The target is a GAF domain-containing protein from Gammaproteobacteria, and the binder is a nanobody. All structures and binding outcomes here are computed predictions, not measurements.

Target sequence: MSFDITPSSTISGDSSAELATLLKQAEAVLSSETDYIANAANLSSLIFNAVEDLNWVGFYFLREDELVLGPFQGQLACTRINLGEGVCGKAFKGSESLLVNDVLNFDGHIACDAASRSEIVVPFYTQHYSGVLDVDSPEKDRFTPELLSFFEGVVSLYLQRL

Starting nanobody: EVQLQASGGGLVQAGGSLRLSCAASGSSFTLALAAWYRQSPGKERELVAKSFRKITNYADSVKGRFTISNDAAKNTVDLQMNSLKPEDTAVYYCNAPSPYSPSFSPGGGNVWGQGTQVTVSS

The two are predicted to dock like this:
């Protein structure tokens, strides 16, 4: 089954209308698929290509007691992250999303990609699948509470398909 | 409809123990990430403990005295409270993210149970 994507323009994420439109595009991408790897891969690609000034978008999944690299867009990444370590490990262990304006000021940051300066991590927890969505930018202060809410919405859509 | 029901509260003397239980009911809702909060009169609700499988977090004031545990087979989350102090007196609430919410978001939807009163006499 082919997927038609409306003509895209990249967005900064400053407009709630643009974020609402992108969220509908995410919903459409997920509408005919339930495989958690396939959907994570397509969501990573959608976000990476639609949102300006990102250098990494991807998922990590909990395997036993650590986060293990899943589908992503961007440069090579750490394959395993200990719970409680780095932005991803701290978000997961703390059970809350993190918005980090400058990763150089984040205690315990793991520099998997030296180009990253700001980061959002959205953890998720279900009976069968758990992990994080991780979004990085090479710009300091790139993310806003509105963008955090948007990424939480994307993960919510992802969970609805599992 | 998803509902959470907290139970097990009561009156206990300082130094005693209580075990609270939170059960989820409704459709296919499963407690994966869950928490206990408490609220003393005139104060805001505060986190007591939260858990996902073996991963637990506790407020500093209860570490070593309280233990949170999940039972997936019963779809419950329990709070074992030992060495209770008068300052533990509060209404205790259980909480979980709404279906399809990723986690405990400040602005996100959460499902709250009705509270159960714990009173610790000196």
């Amino acid at each position: 089954m082919s997927f038609d994507i409306t003509p895209s323009s990249t967005i900064s994420g400053d407009s709630s209308a643009e974020l609402a439109t992108l969220l509908k595009q995410a919903e459409a991408v997920l509408s005919s698929e339930t495989d958690y790897i396939a959907n994570a891969a397509n969501l990573s690609s959608l976000i990476f290509n639609a949102v300006e000034d990102l250098n990494w978008v991807g998922f990590y999944f909990l395997r036993e007691d650590e986060l293990v690299l899943g589908p992503f867009q961007g440069q090579l990444a750490c394959t395993r992250i200990n719970l409680g370590e780095g932005v991803c490990g701290k978000a997961f262990k703390g059970s809350e999303s993190l918005l980090v304006n400058d990763v150089l000021n984040f205690d315990g940051h793991i520099a998997c990609d030296a180009a990253s300066r700001s980061e959002i991590v959205v953890p998720f927890y279900t009976q069968h699948y758990s992990g994080v969505l991780d979004v990085d930018s090479p710009e300091k202060d790139r993310f806003t509470p509105e963008l955090l809410s948007f990424f939480e919405g994307v993960v919510s859509l992802y969970l609805q398909r599992l | 409809e998803v509902q959470l029901q907290a139970s097990g509260g009561g009156l206990v003397q300082a130094g005693g123990s209580l075990r609270l239980s939170c059960a989820a009911s409704g459709s296919s809702f499963t407690l994966a990430l869950a928490a206990w909060y408490r609220q003393s009169p005139g104060k805001e609700r505060e986190l007591v403990a939260k858990s996902f499988r073996k991963i637990t977090n506790y407020a500093d004031s209860v570490k070593g005295r309280f233990t949170i545990s999940n039972d997936a087979a019963k779809n419950t989350v329990d709070l074992q409270m030992n060495s209770l102090k008068p300052e533990d007196t509060a209404v205790y609430y259980c909480n979980a993210p709404s279906p399809y919410s990723p986690s405990f978001s400040p602005g996100g939807g959460n499902v709250w149970g009705q509270g159960t009163q714990v009173t610790v006499s000196s």

Numbering runs sequentially along each chain, without an antibody numbering scheme. The site spans the target's strand residues Val122 to Tyr125, the loop after them, the region around Phe92 and Ser95, and a helix carrying Glu152 to Gln160. Every mutation is in the nanobody, and each candidate is compared with the template, the best design so far.

## Candidate 1

Q: Are R53Y and I55V predicted to mature affinity?

A: No, they sharply erode it. In the template's CDR2, Arg53 hydrogen-bonds to the backbone of target Gln127, and Ile55 rests on target Leu83 and Phe92. The candidate has no reliable pose, and neither mutation can be blamed alone.

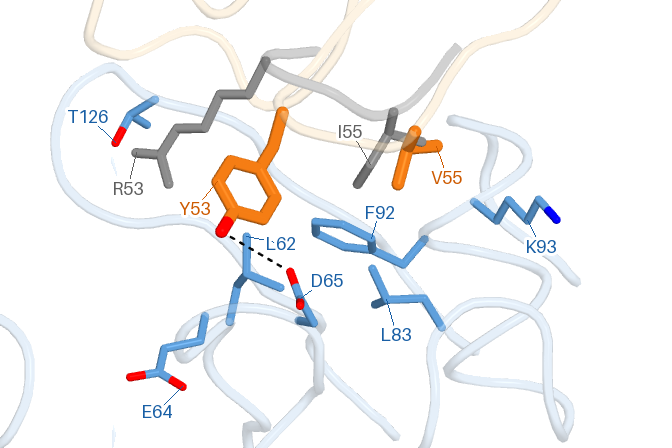
R53Y and I55V near target Leu83, Phe92 and Thr126, with old side chains gray, new ones orange and target residues blue. Here and below, any dashes link polar atoms that lie close in one sampled model; some don't hold up in repeat predictions, and the text doesn't count them.

## Candidate 2

Q: In modelled binding, is P102A an improvement or a regression?

A: A large regression. CDR3's Pro102 nestles against target Val122, Phe124, Glu152 and Val155, and shares a backbone hydrogen bond with Tyr125. Alanine yields no dependable pose, suggesting that the ring's shape or rigidity matters.

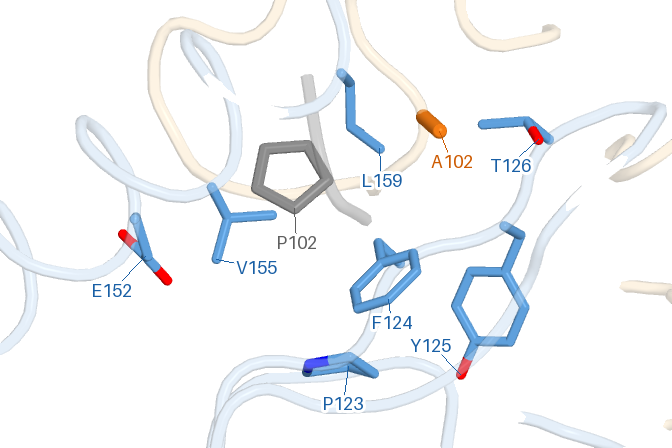
P102A beside target Phe124, Tyr125 and Val155.

## Candidate 3

Q: Do S101Y and S103Y improve the predicted fit?

A: No, modelled binding worsens greatly. In CDR3, Ser101 grazes target Leu159 and Ser103 lies against target Tyr125. With two bulky rings, placement becomes uncertain, perhaps through crowding.

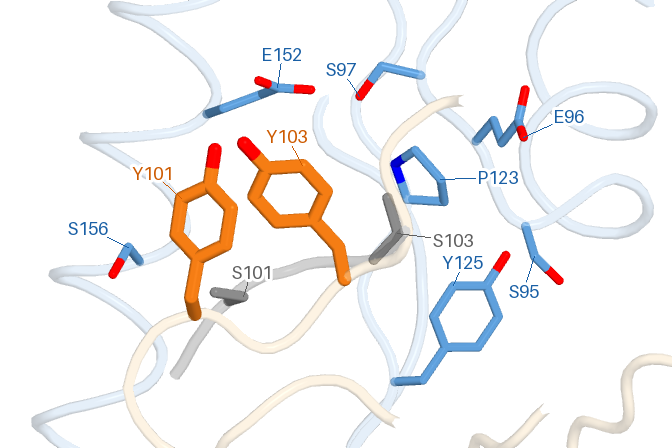
S101Y and S103Y overlaid on the template's pose, near target Ser97, Tyr125 and Ser156.

## Candidate 4

Q: Are Y100L and S103D expected to make the binder stickier?

A: No, far less sticky. CDR3's Tyr100 lies on target Leu159 and Gln160, and its backbone hydrogen-bonds to Ser156. The candidate lacks a convincing pose. Losing the ring could be responsible, as could adding negative charge near target Glu96 and Glu152.

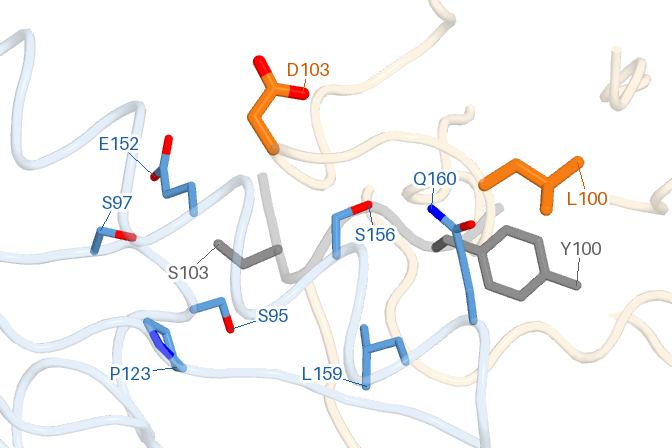
Y100L and S103D overlaid on the template's pose, near target Ser97, Glu152 and Leu159.

## Candidate 5

Q: Would S28N with Y100N count as affinity-maturing in the model?

A: No, predicted affinity falls steeply, and no clear pose emerges. CDR1's Ser28 has no lasting target contact, so suspicion falls on replacing Tyr100's broad ring with a small amide, though the pair does not isolate it.

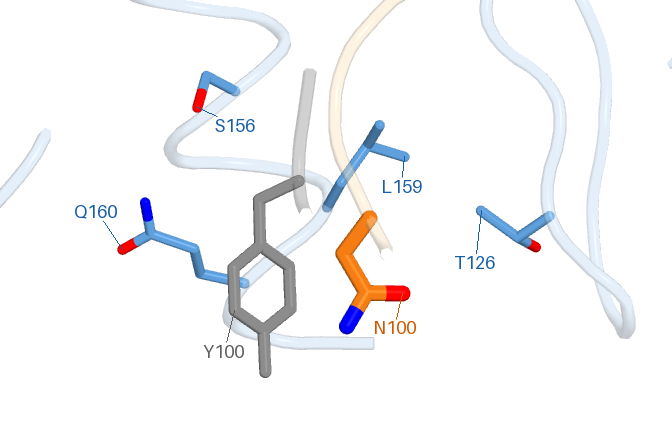
Y100N near target Ser156, Leu159 and Gln160.

## Candidate 6

Q: Is Y100R a predicted improvement or regression?

A: A severe regression, with no trustworthy pose. Arginine is long, but its flexible, charged side chain is probably a poor substitute for a ring against target Leu159.

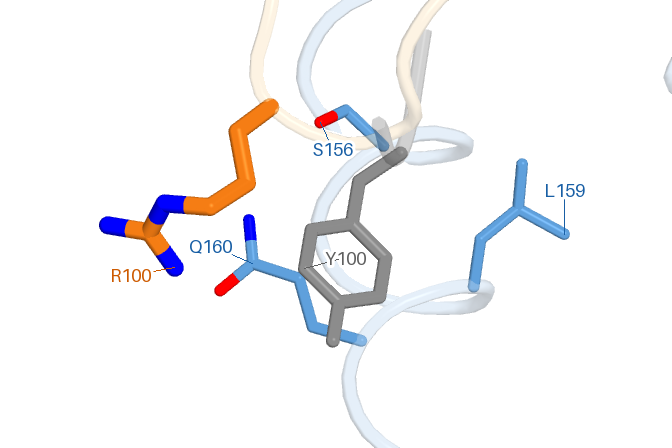
Y100R overlaid on the template's pose, beside target Ser156, Leu159 and Gln160.

## Candidate 7

Q: Does Y100Q improve modelled complementarity?

A: No, predicted binding is much worse, and the pose is unresolved. Glutamine is neutral, so charge alone cannot explain the losses here. Tyrosine's flat surface on the target helix seems to matter.

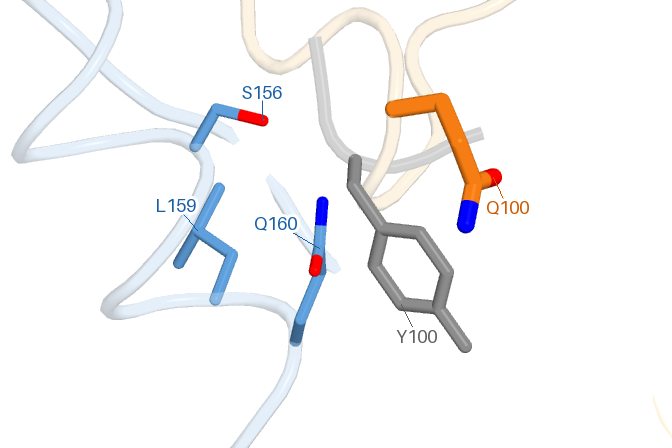
Y100Q beside target Ser156, Leu159 and Gln160.

## Candidate 8

Q: Are A32V and S98A predicted to make the binder stickier?

A: Yes, stickier. In CDR1, Ala32 touches target Thr126, while the larger Val32 also reaches Gln127. CDR3 position 98 has no steady contact before or after, but binder Phe104 gains a backbone hydrogen bond with target Ser95. Either mutation may contribute, and both enter the template.

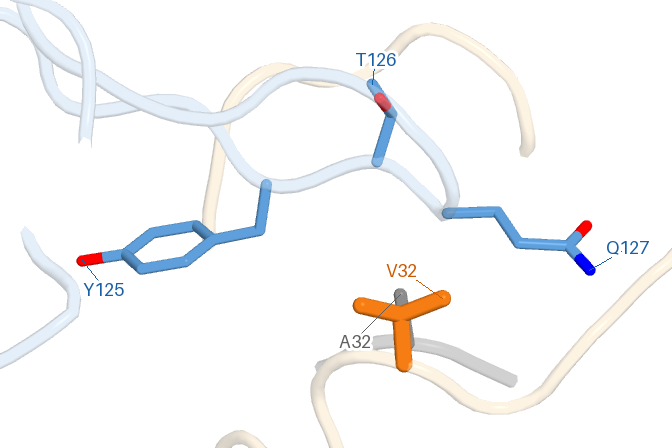
A32V against target Tyr125, Thr126 and Gln127.

## Candidate 9

Q: Is I55V alone expected to mature affinity?

A: No, affinity stays about flat. The shorter valine trades target Leu83 and Phe92 for Lys93. This tolerance points to R53Y as candidate 1's likelier problem, although the template has since changed. Ile55 stays.

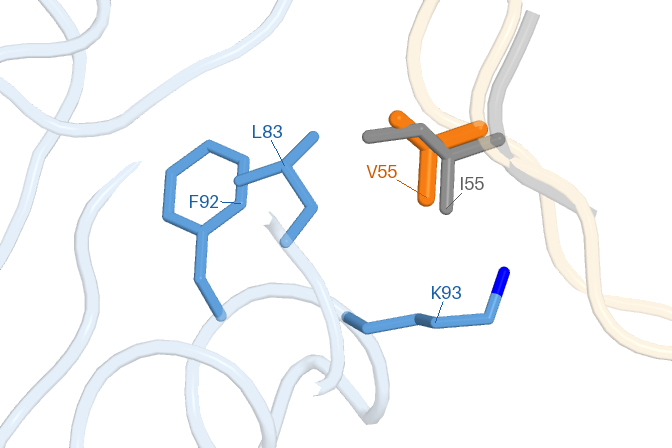
I55V near target Leu83, Phe92 and Lys93.

## Candidate 10

Q: In computed binding, are V32M and Y100F an improvement or a regression?

A: A regression. Met32 and Phe100 keep their predecessors' contacts, but binder Phe52 loses target Leu62, and Pro102 loses its backbone bond to target Tyr125. The contacts do not reveal which mutation is responsible. Still, the pose survives, consistent with position 100 favoring a ring.

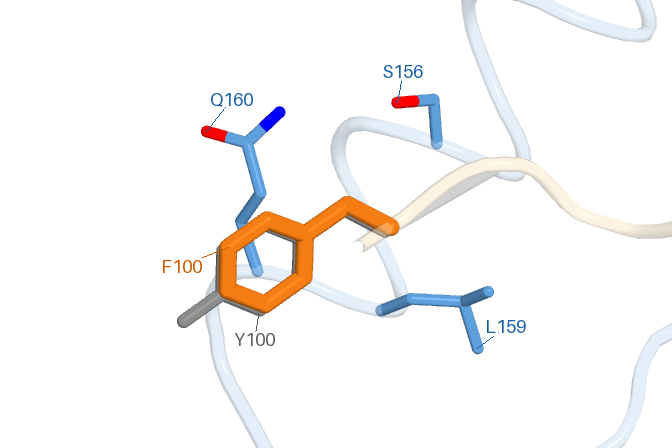
Y100F beside target Ser156, Leu159 and Gln160.

## Candidate 11

Q: Do F52V, Y100M and P102Y improve the predicted fit?

A: No, modelled binding deteriorates badly, leaving no credible pose. CDR2's Phe52 covers target Leu62, Phe92, Tyr125 and Ser130, a span valine is unlikely to match. Tyr100 and Pro102 change too, so the causes cannot be separated.

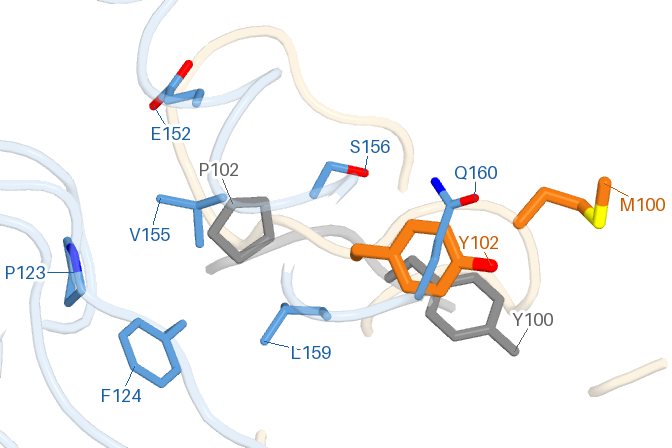
P102Y and Y100M overlaid on the template's pose, near target Phe124, Val155 and Leu159.

## Candidate 12

Q: Should F52V with P102I be stickier, by prediction?

A: No, much less sticky. Even with Tyr100 retained, the binder finds no settled placement. Both new residues are hydrophobic, so greasiness alone seems unable to replace the rings facing target Phe92 and Phe124.

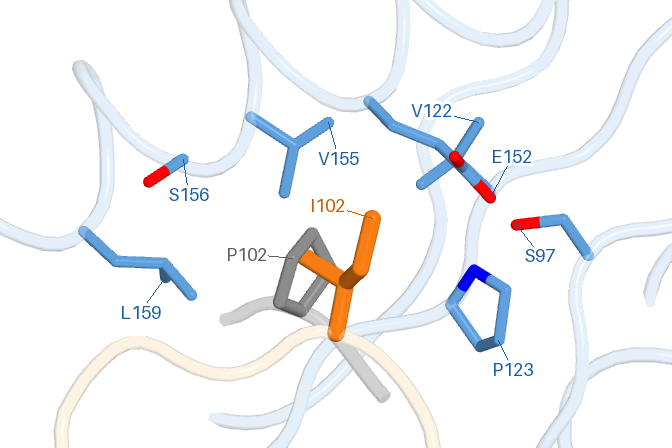
P102I near target Val122, Pro123 and Val155.

## Candidate 13

Q: Is S103N predicted to mature affinity?

A: Yes, it does. Ser103 touches only target Tyr125. Asn103 adds Ser95, Glu96 and Pro123, and hydrogen-bonds to Ser97 and the Pro123 backbone. Binder Ser105 also gains hydrogen bonds to target Ser97 and Glu152, though Pro102's backbone bond to Tyr125 disappears.

A compact, neutral amide both donates and accepts hydrogen bonds, which may suit this spot better than the tyrosine or aspartate tried in pairs earlier. Asn103 joins the template.

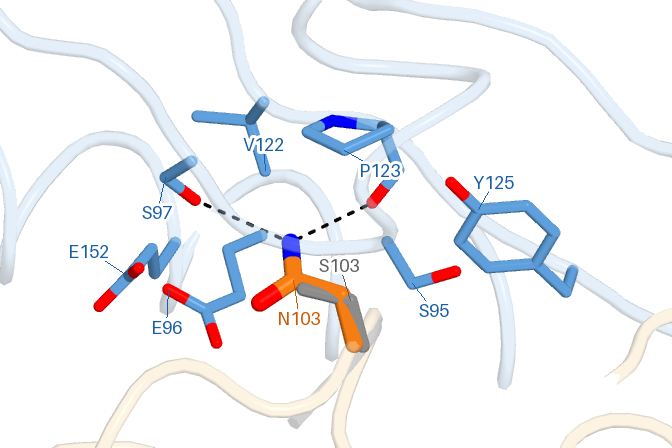
S103N among target Glu96, Ser97, Pro123 and Tyr125.

## Candidate 14

Q: Are P102R and S105N a modelled improvement or regression?

A: A major regression, without a reliable pose. Arginine brings charge to Pro102's largely hydrophobic seat, while asparagine may disturb Ser105's bonds to target Ser97 and Glu152. Either could be costly.

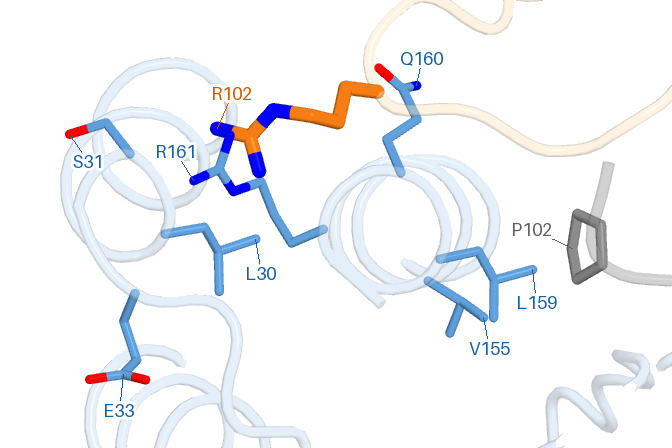
P102R overlaid on the template's pose, near target Glu33, Val155 and Leu159.

## Candidate 15

Q: Do S28G, G108V and N110Q improve computed complementarity?

A: Yes, predicted binding improves. In CDR3, Gly108 has no steady contact, whereas Val108 leans on target Glu152. Positions 28 and 110 remain without stable contacts. Meanwhile, binder Lys50 loses a salt bridge to target Glu96, Pro102 leaves Glu152, and Asn103 leaves Ser95. Valine's added surface may help, but it is not tested alone. All three mutations carry forward.

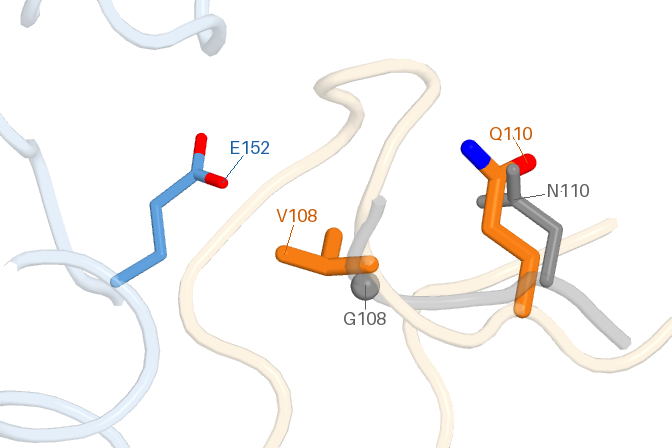
G108V and N110Q with target Glu152.

## Candidate 16

Q: Are L33V, F52W and I55Q expected to make the binder stickier?

A: No, far less sticky. Trp52 keeps phenylalanine's partners, but shortening CDR1's Leu33 loses target Ser95, leaving only Tyr125. Gln55 merely brushes target Leu83 and Lys93, giving up Phe92, and binder Lys50 also slips off Ser95. Looser packing may explain the drop, but no single mutation is isolated.

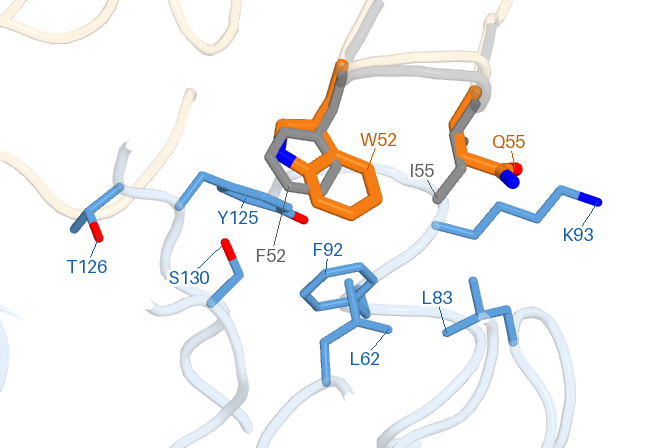
F52W and I55Q near target Leu62, Leu83, Phe92 and Tyr125.

## What the target wants

The best design is candidate 15, carrying S28G, A32V, S98A, S103N, G108V and N110Q. Its predicted binding is far better than the start's, with a confidently modelled interface.

Final nanobody: EVQLQASGGGLVQAGGSLRLSCAASGSGFTLVLAAWYRQSPGKERELVAKSFRKITNYADSVKGRFTISNDAAKNTVDLQMNSLKPEDTAVYYCNAPAPYSPNFSPGVGQVWGQGTQVTVSS

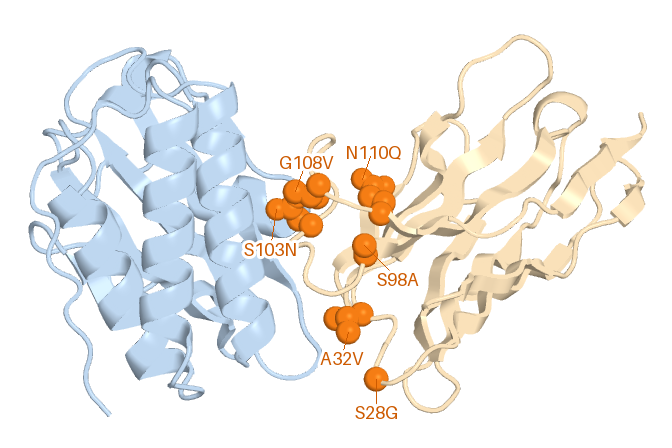
The final complex, with the target pale blue, the binder pale orange and side chains that differ from the start as orange spheres.

The predictions favor a CDR3 with proline at 102 against target Val122, Phe124 and Val155, and an aromatic ring at 100, best supported as tyrosine, on Leu159 and Gln160. They also favor compact hydrogen-bonding side chains: Asn103 toward target Ser97 and Pro123, and Ser105 toward Ser97 and Glu152.

In the other loops, the favored design places binder Phe52 on target Leu62, Phe92 and Tyr125, with hydrophobic Val32, Leu33 and Ile55 alongside. Binder Lys50 and Arg53 hydrogen-bond to the target backbone at Gly94 and Gln127. Valine is tolerated at 55, while support for Val32 and Val108 comes only from combined mutations.

The predictions argue most directly against alanine at 102 and arginine or glutamine at 100. With less certainty, they discourage any other replacement of Pro102, shrinking Phe52 or Leu33, replacing Arg53, and putting bulk or negative charge at 103.